# A minibinder for a Nitrospirota pyrophosphokinase

The target is 2-amino-4-hydroxy-6-hydroxymethyldihydropteridine pyrophosphokinase from Nitrospirota.

Target sequence: MTLIALSIGSNLGKREENINKAIKMLSERGVIVQEVSSFYETEPWGYKDQPAFINIAVKAKTSLSPQKLLDVVKSIELKLGREKNFKWGPRLIDIDIIFYNDLIIDNDEIKIPHPLMQEREFVLKPLVEIMPHMVHPLFQRNIETLLNEFKGGIEIGKNNKHQD

Starting binder: DMMRRFLRFLAASGLSDEDHQEPFIVFLDAMNVGGDSTPEEEAAARQRMREENGDVFEEFERLVAAQ

Co-folded model of the target and the binder:
């Protein structure tokens, strides 16, 4: 069994129900869920007209390979995210693979750890709740440290004028 | 919430990781997670829980009731 971390988000419809249904579908498809974070609400960055997201982190184990795990994730997003919309319409659910143990995979189909996660509070904050000591295999810092660095360390005489 | 409480209960249960999977799925069905289950489907899921995982489910219900 391999340790994995997922990030799940929803900004449409019954957001909590969508996320909980995704957790159920993951469990049915070879992802053994061990822990889920609280729900975290965040403002949509970059597209001000979109509804707020709710995000969680999931700690799990699986025997699926990275590629098969991605296939499962994409299948679930499709089944839950598909209303009768245009191909680029809003999605009900986003599921991102954040960690697959300590592997680093960077190809056209799979990027693990998820790129730019260290710059995304909506990924870092739920992960800190359930996996604060998990070490990022590329940056060699745990998640709690990455979140503190994202926030810029303002408690020690610095202010928020950093280019975060 | 009840999902996170059940997951913590499973973590403390002594069951292997693989043995967590079925009780968790049956629990999610019984609690109508996702909102897709009819009352009949929920009742069937609770019956499966009694028949296949009764000691696990009974222990969890006792922990929840013992506020």
């Amino acid at each position: 069994m391999t340790l994995i971390a997922l990030s799940i988000g929803s900004n449409l419809g019954k957001r909590e129900e969508n996320i909980n249904k995704a957790i159920k579908m993951l469990s049915e498809r070879g992802v053994i869920v061990q822990e889920v974070s609280s729900f975290y609400e965040t403002e949509p960055w970059g597209y001000k007209d979109q509804p707020a997201f709710i995000n969680i982190a999931v700690k799990a184990k699986t025997s699926l390979s990275p590629q098969k795990l991605l296939d499962v994730v994409k299948s679930i997003e499709l089944k839950l995210g598909r209303e009768k919309n245009f191909k680029w319409g809003p999605r009900l659910i986003d599921i991102d693979i954040i960690f697959y143990n300590d592997l680093i995979i960077d190809n056209d189909e799979i990027k693990i750890p998820h790129p730019l996660m260290q710059e995304r509070e909506f990924v870092l904050k739920p992960l800190v709740e359930i996996m604060p000591h998990m070490v990022h295999p590329l940056f060699q810092r745990n998640i709690e440290t990455l979140l503190n660095e994202f926030k810029g360390g303002i408690e020690i005489g610095k202010n928020n004028k950093h280019q975060d | 919430d009840m999902m996170r409480r059940f997951l913590r209960f499973l973590a403390a249960s002594g069951l292997s990781d693989e043995d967590h999977q079925e009780p968790f799925i049956v629990f999610l069905d019984a609690m109508n997670v996702g909102g897709d289950s009819t009352p009949e489907e929920e009742a069937a899921a609770r019956q499966r829980m009694r028949e296949e995982n009764g000691d696990v489910f009974e222990e969890f219900e006792r922990l929840v009731a013992a506020q």

All structures and outcomes here are computed predictions, not experimental measurements.

## Helix 2 and the surrounding scaffold

The first mutant combines S13T and Q21H. Binder S13 has no steady target contact, while Q21 hydrogen-bonds to the backbone of target S27 and rests against target I32. Taken together, the replacements appear to strongly disfavor predicted binding. No reliable pose emerges; Q21H is the likelier cause, since it alters a contact residue.

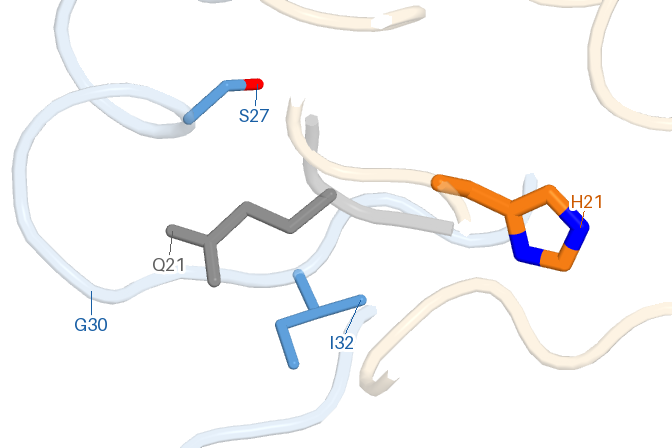
Q21H on the earlier pose near target S27, G30 and I32, with the old side chain gray, the new one orange and target residues blue. Only one of the repeated predictions is pictured each time, with dashes for its possible hydrogen bonds; only those that persist from model to model count as bonds in the text.

R50K and E58D alter binder helices 3 and 4, at positions without steady target contact. In silico, affinity declines sharply relative to the working design, still the starting sequence. The pose becomes uncertain although both charges are preserved, a result the contacts do not explain.

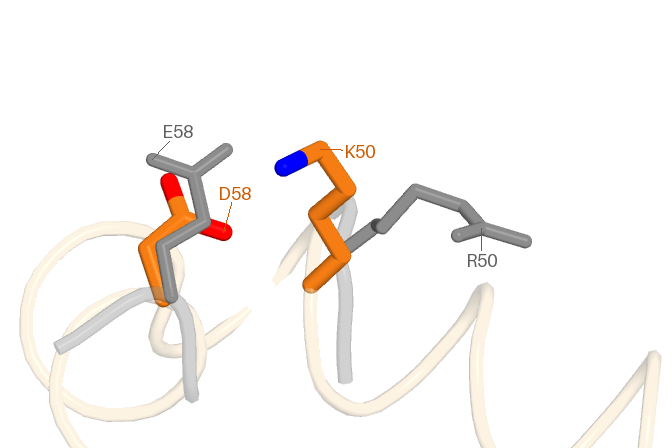
R50K and E58D on the earlier pose, with no target residue close enough to draw.

D1F changes the binder's noncontacting first residue, and L28Q replaces a leucine lying against target K24. When they enter the working design, predicted binding is greatly weakened. The model finds no convincing pose. Glutamine may be a poorer partner for the lysine's hydrocarbon stem, though D1F could also contribute.

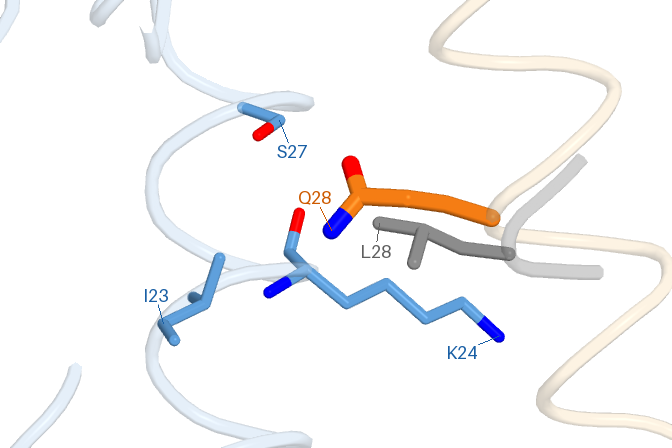
L28Q on the earlier pose, beside target I23, K24 and S27.

Next come E18D and F24Y. Binder E18 only grazes target M1 and I32, whereas F24 sits against target I23, S27 and V33. With this pair, modelled binding suffers badly. No dependable pose remains, perhaps because tyrosine brings a hydroxyl into a largely nonpolar patch.

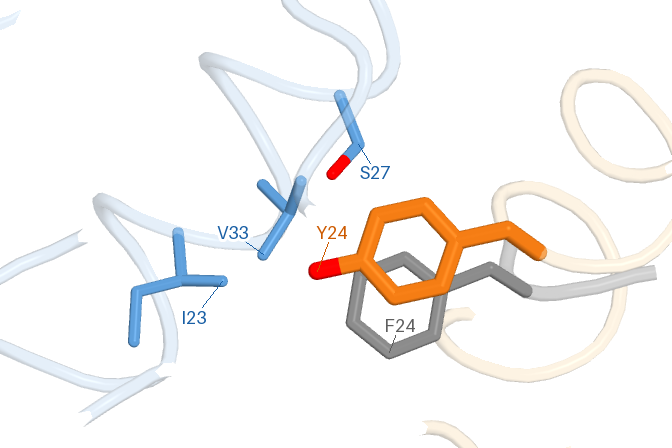
F24Y on the earlier pose, beside target I23, S27 and V33.

R8K in binder helix 1 and P23L in helix 2 replace residues with no steady target contact. Together, they appear to favor predicted binding, and this mutant becomes the working design. K8 brushes target E35, and L23 makes no lasting contact. The backbone of binder V33 gains a hydrogen bond to target K24, while binder D17 loses its hydrogen bond to target Q34 and its packing against K61. Removing proline may steady helix 2, but neither replacement is tested alone.

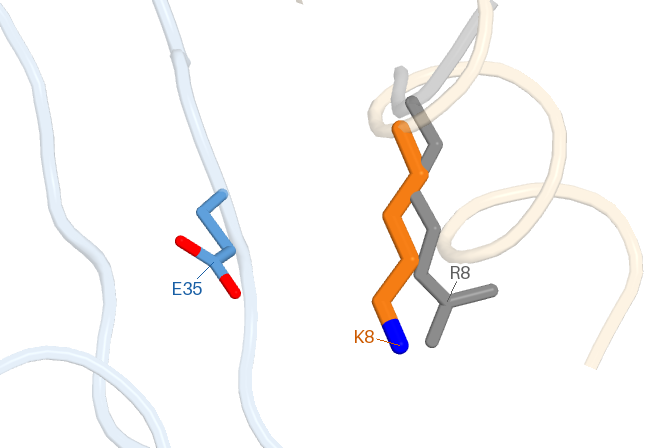
R8K beside target E35.

## Contacts along the target's helix and strand

I25E replaces a binder residue resting on target S27. Its partner, V33A, shortens a loop residue that touches target N20 and K24 and hydrogen-bonds to the latter through its backbone. Computed affinity falls far below that of the working design. E25 hydrogen-bonds to target S27 and the E28 backbone, but A33 keeps only the N20 contact. Losing the hold on K24, or placing an acid near E28, may outweigh the new bonds.

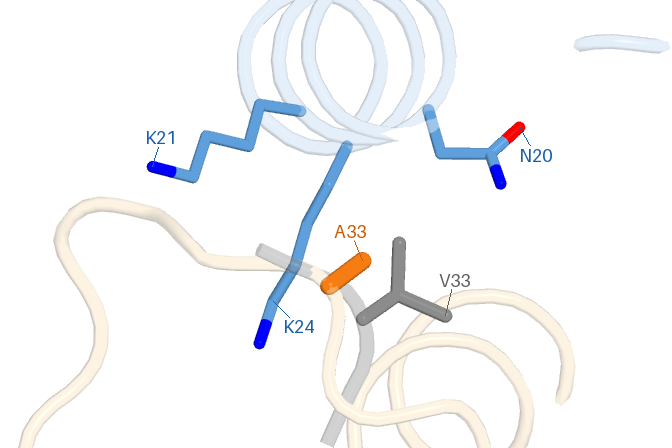
V33A near target N20, K21 and K24.

R4E and L7Q both change binder helix 1. R4 lies along target V36 to S38, hydrogen-bonding to the V36 backbone and S38 and forming a salt bridge with E129; L7 covers target V33, E35 and V36. Introducing the pair greatly weakens predicted binding. E4 has no steady contact, and Q7 reaches only V36, hydrogen-bonding to its backbone. Charge reversal near E129 and lost nonpolar coverage are both plausible causes.

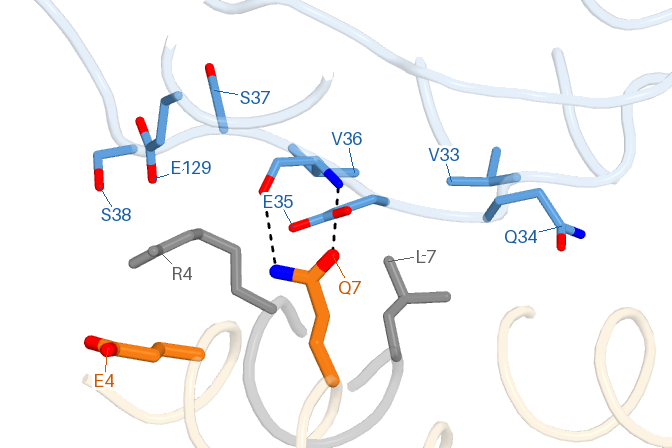
R4E and L7Q beside target V33 through S38 and E129.

H20A accompanies a return to Q21H. In the working design, binder H20 hydrogen-bonds to the backbone of target V33 and touches Q34, while Q21 engages target S27 and I32. Here, modelled binding suffers severely. H21 retains both partners, including the backbone bond, but A20 loses contact. This suggests that H20's bond to the strand matters, although the other mutant carrying Q21H also fares poorly.

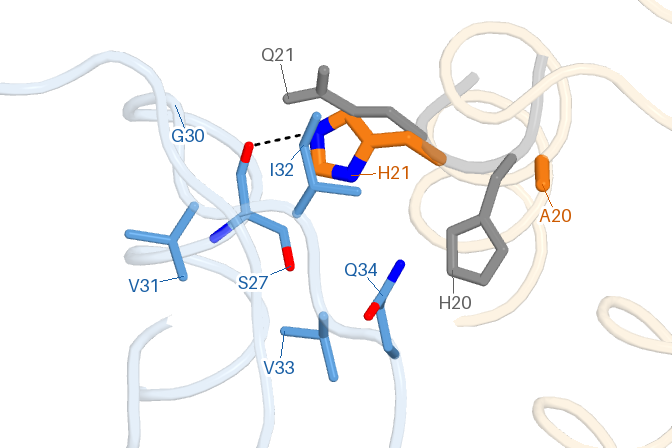
H20A and Q21H near target S27 and G30 through Q34.

L7Y enlarges the binder leucine over target V33, E35 and V36, and I25S shrinks the isoleucine against target S27. Jointly, they appear to strongly disfavor predicted binding. The complex has no trustworthy pose. Tyrosine may crowd the strand, or serine may offer too little packing surface.

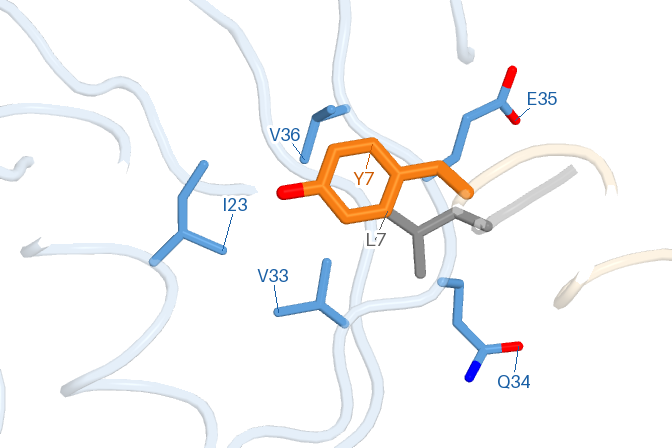
L7Y on the earlier pose, near target I23 and V33 through V36.

## The binder's loop and the neighboring helices

D36E lengthens a binder loop residue that now forms a salt bridge with target K24, and V64A trims a noncontacting residue in helix 4. In silico, affinity improves, and this mutant becomes the working design. Neither new residue contacts the target steadily. Binder R4 also loses its bond to the target V36 backbone, and F24 its contact with target S27. The contacts do not explain the gain.

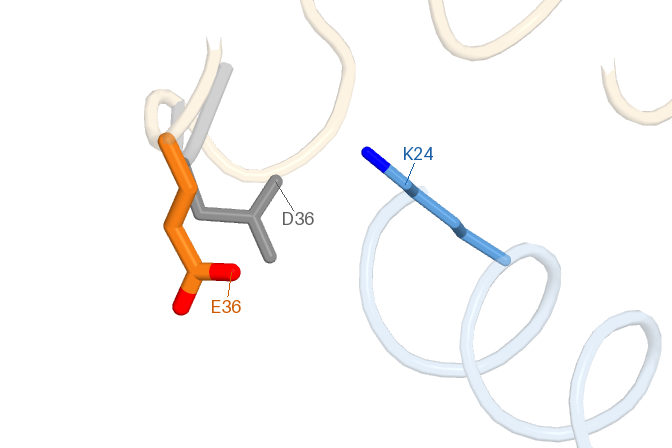
D36E near target K24.

D19K in binder helix 2 and S37M in the loop alter positions with no steady target contact. When both are introduced, predicted binding is weakened. K19 stays clear of the target and M37 merely grazes target K24. The R4 and F24 contacts just lost both return, so recovering them is evidently not enough.

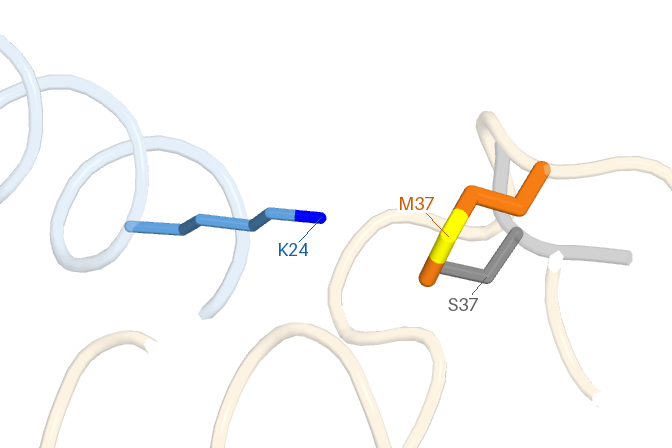
S37M near target K24.

L7T shortens the binder leucine spanning target V33 through V36, while G34Y adds a ring where the binder loop skims target K21. With these replacements, modelled binding suffers heavily. Y34 settles against K21, but T7 hardly reaches the strand, and binder Q21 loses a hydrogen bond it now makes to the target V31 backbone. Threonine is probably too short, and the loop may also need glycine's flexibility.

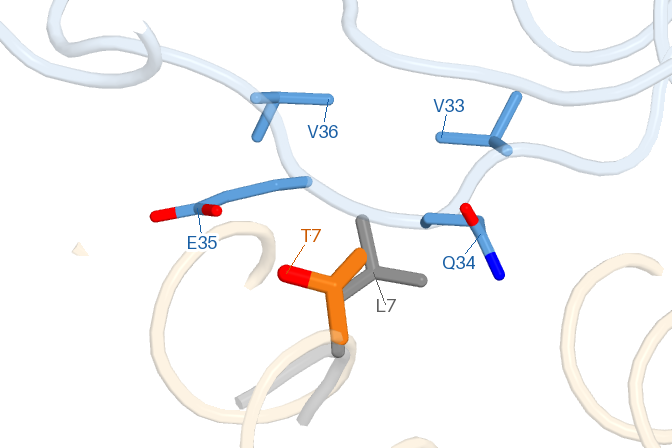
L7T beside target V33 through V36.

R4P replaces the binder arginine now resting on target V36 and S37. D29S removes a binder acid that pairs with target K24 but also lies near the like-charged E28. In combination, they appear to disfavor predicted binding. P4 touches only V36, and S29 hydrogen-bonds to K24. Reduced packing, proline's missing backbone NH and the lost salt bridge could each contribute.

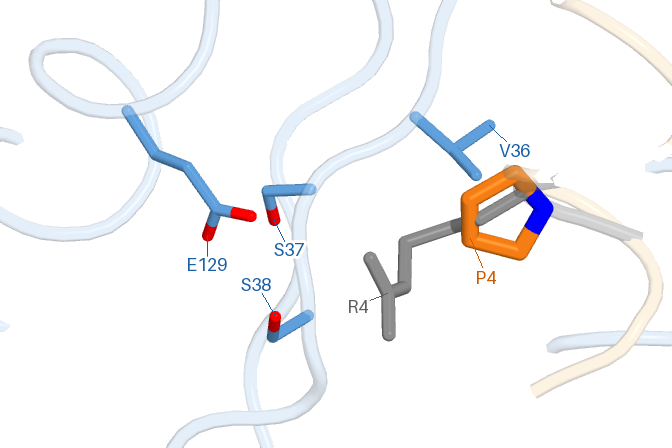
R4P near target V36, S37, S38 and E129.

## Side-chain fit on helices 1 and 2

Q21G removes the binder side chain that bonds to the backbones of target S27 and V31 and touches I32. F24K replaces the ring against target I23 and V33. Computed affinity drops far below that of the working design. No credible pose is found, plausibly because glycine loosens the helix and lysine puts a charge on a nonpolar patch.

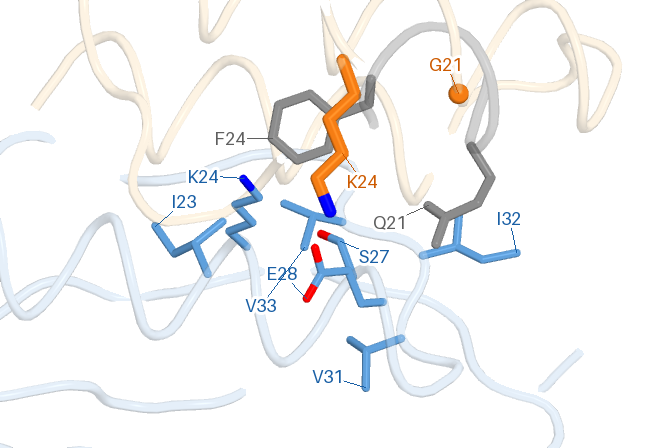
Q21G and F24K on the earlier pose, with target residues including I23, S27, V31 and V33.

V26L, in binder helix 2, is paired with S37M; neither original residue contacts the target steadily. When they enter the working design, predicted binding is much weakened. The new residues make no steady contact either, leaving the cause unclear. Both mutants containing S37M fare poorly, but neither isolates it.

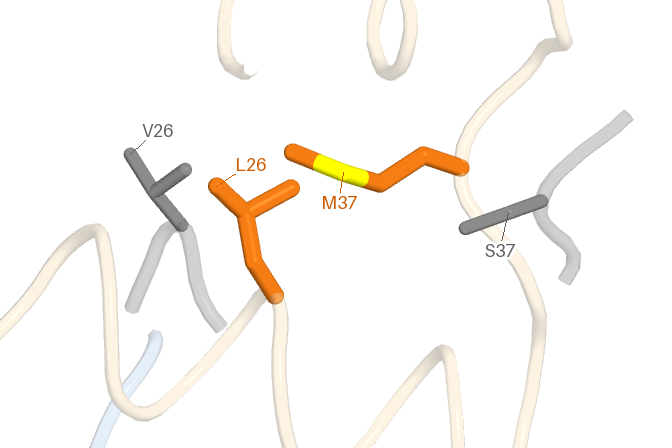
V26L and S37M, with the old binder laid onto the new pose and no target residue close enough to draw.

L7I and D29E are conservative replacements of the binder leucine over target V33 through V36 and the aspartate paired with target K24. For this mutant, modelled binding suffers greatly. I7 touches only Q34 and V36, while E29 loses the salt bridge yet remains near target E28. Branching and length seem to matter even when chemical character is preserved.

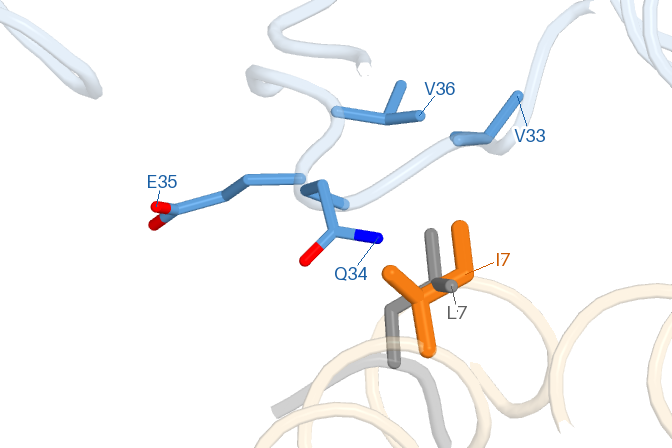
L7I beside target V33 through V36.

Q21L removes the binder amide that bonds to the backbones of target S27 and V31, and F24Y again alters the ring on target I23 and V33. Together, they appear to strongly disfavor predicted binding. L21 lies against target S27, G30 and I32 without hydrogen bonds, and Y24 loses I23. Added packing probably cannot make up for these losses.

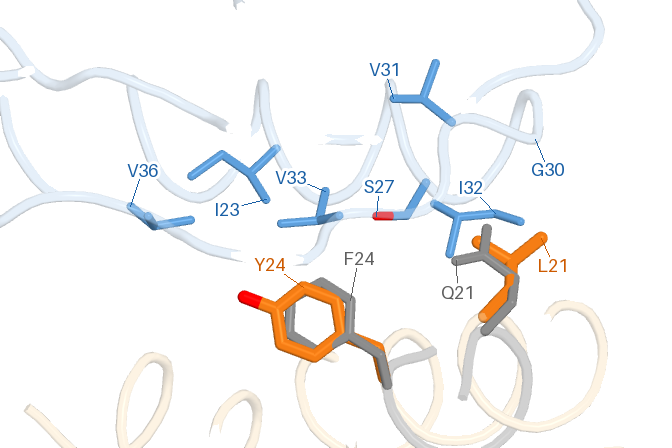
Q21L and F24Y with target residues including I23, S27, V31, I32 and V33.

K8R restores arginine at a binder position without steady contact, and Q21E turns the amide bonded to target S27 and V31 into an acid. In silico, affinity declines steeply relative to the working design. R8 makes no steady contact, and E21 keeps only its packing against target I32. Glutamate's charged side chain cannot donate hydrogen bonds to backbone carbonyls, a likely explanation, though K8R may share the cost.

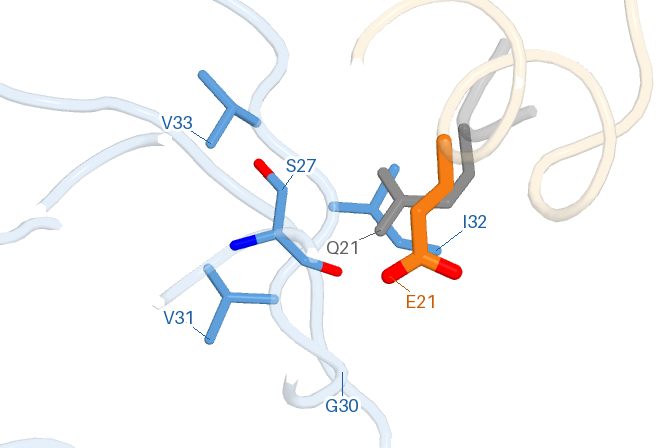
Q21E near target S27 and G30 through V33.

## What the target asks of a binder

The best design carries R8K, P23L, D36E and V64A. It has a confidently modelled interface and is predicted to bind far better than the starting sequence.

Final binder: DMMRRFLKFLAASGLSDEDHQELFIVFLDAMNVGGESTPEEEAAARQRMREENGDVFEEFERLAAAQ

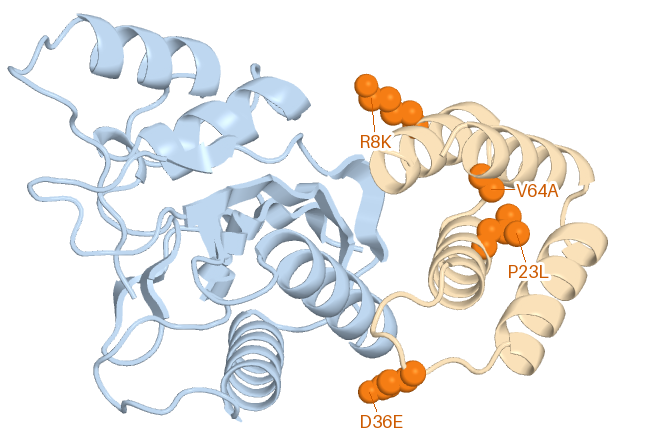
The final complex, with the target pale blue, the binder pale orange and side chains that differ from the start as orange spheres.

The predictions favor nonpolar side chains of the right shape at the center: binder L7 along target V33 through V36, F24 against target I23 and V33, and M3 against target N20, I23 and V36. Beside these, they favor hydrogen bonds to the target backbone, from binder H20 to V33 and from binder Q21 to S27 and V31.

Along the target helix, the favored design keeps binder I25 against S27, with binder L28, V33 and the short acid D29 engaging K24. At the edges, binder R4 rests on target V36 and S37, and binder D17 pairs with target K61.

Because replacements come in pairs, individual preferences remain inferences. The predictions argue against reshaping L7, making position 24 more polar, replacing Q21, placing acid or proline at position 4, and extending acids toward target E28. Both predicted gains come from positions that end up without steady target contact, yet other changes at such positions are costly, so these cannot be assumed to be neutral.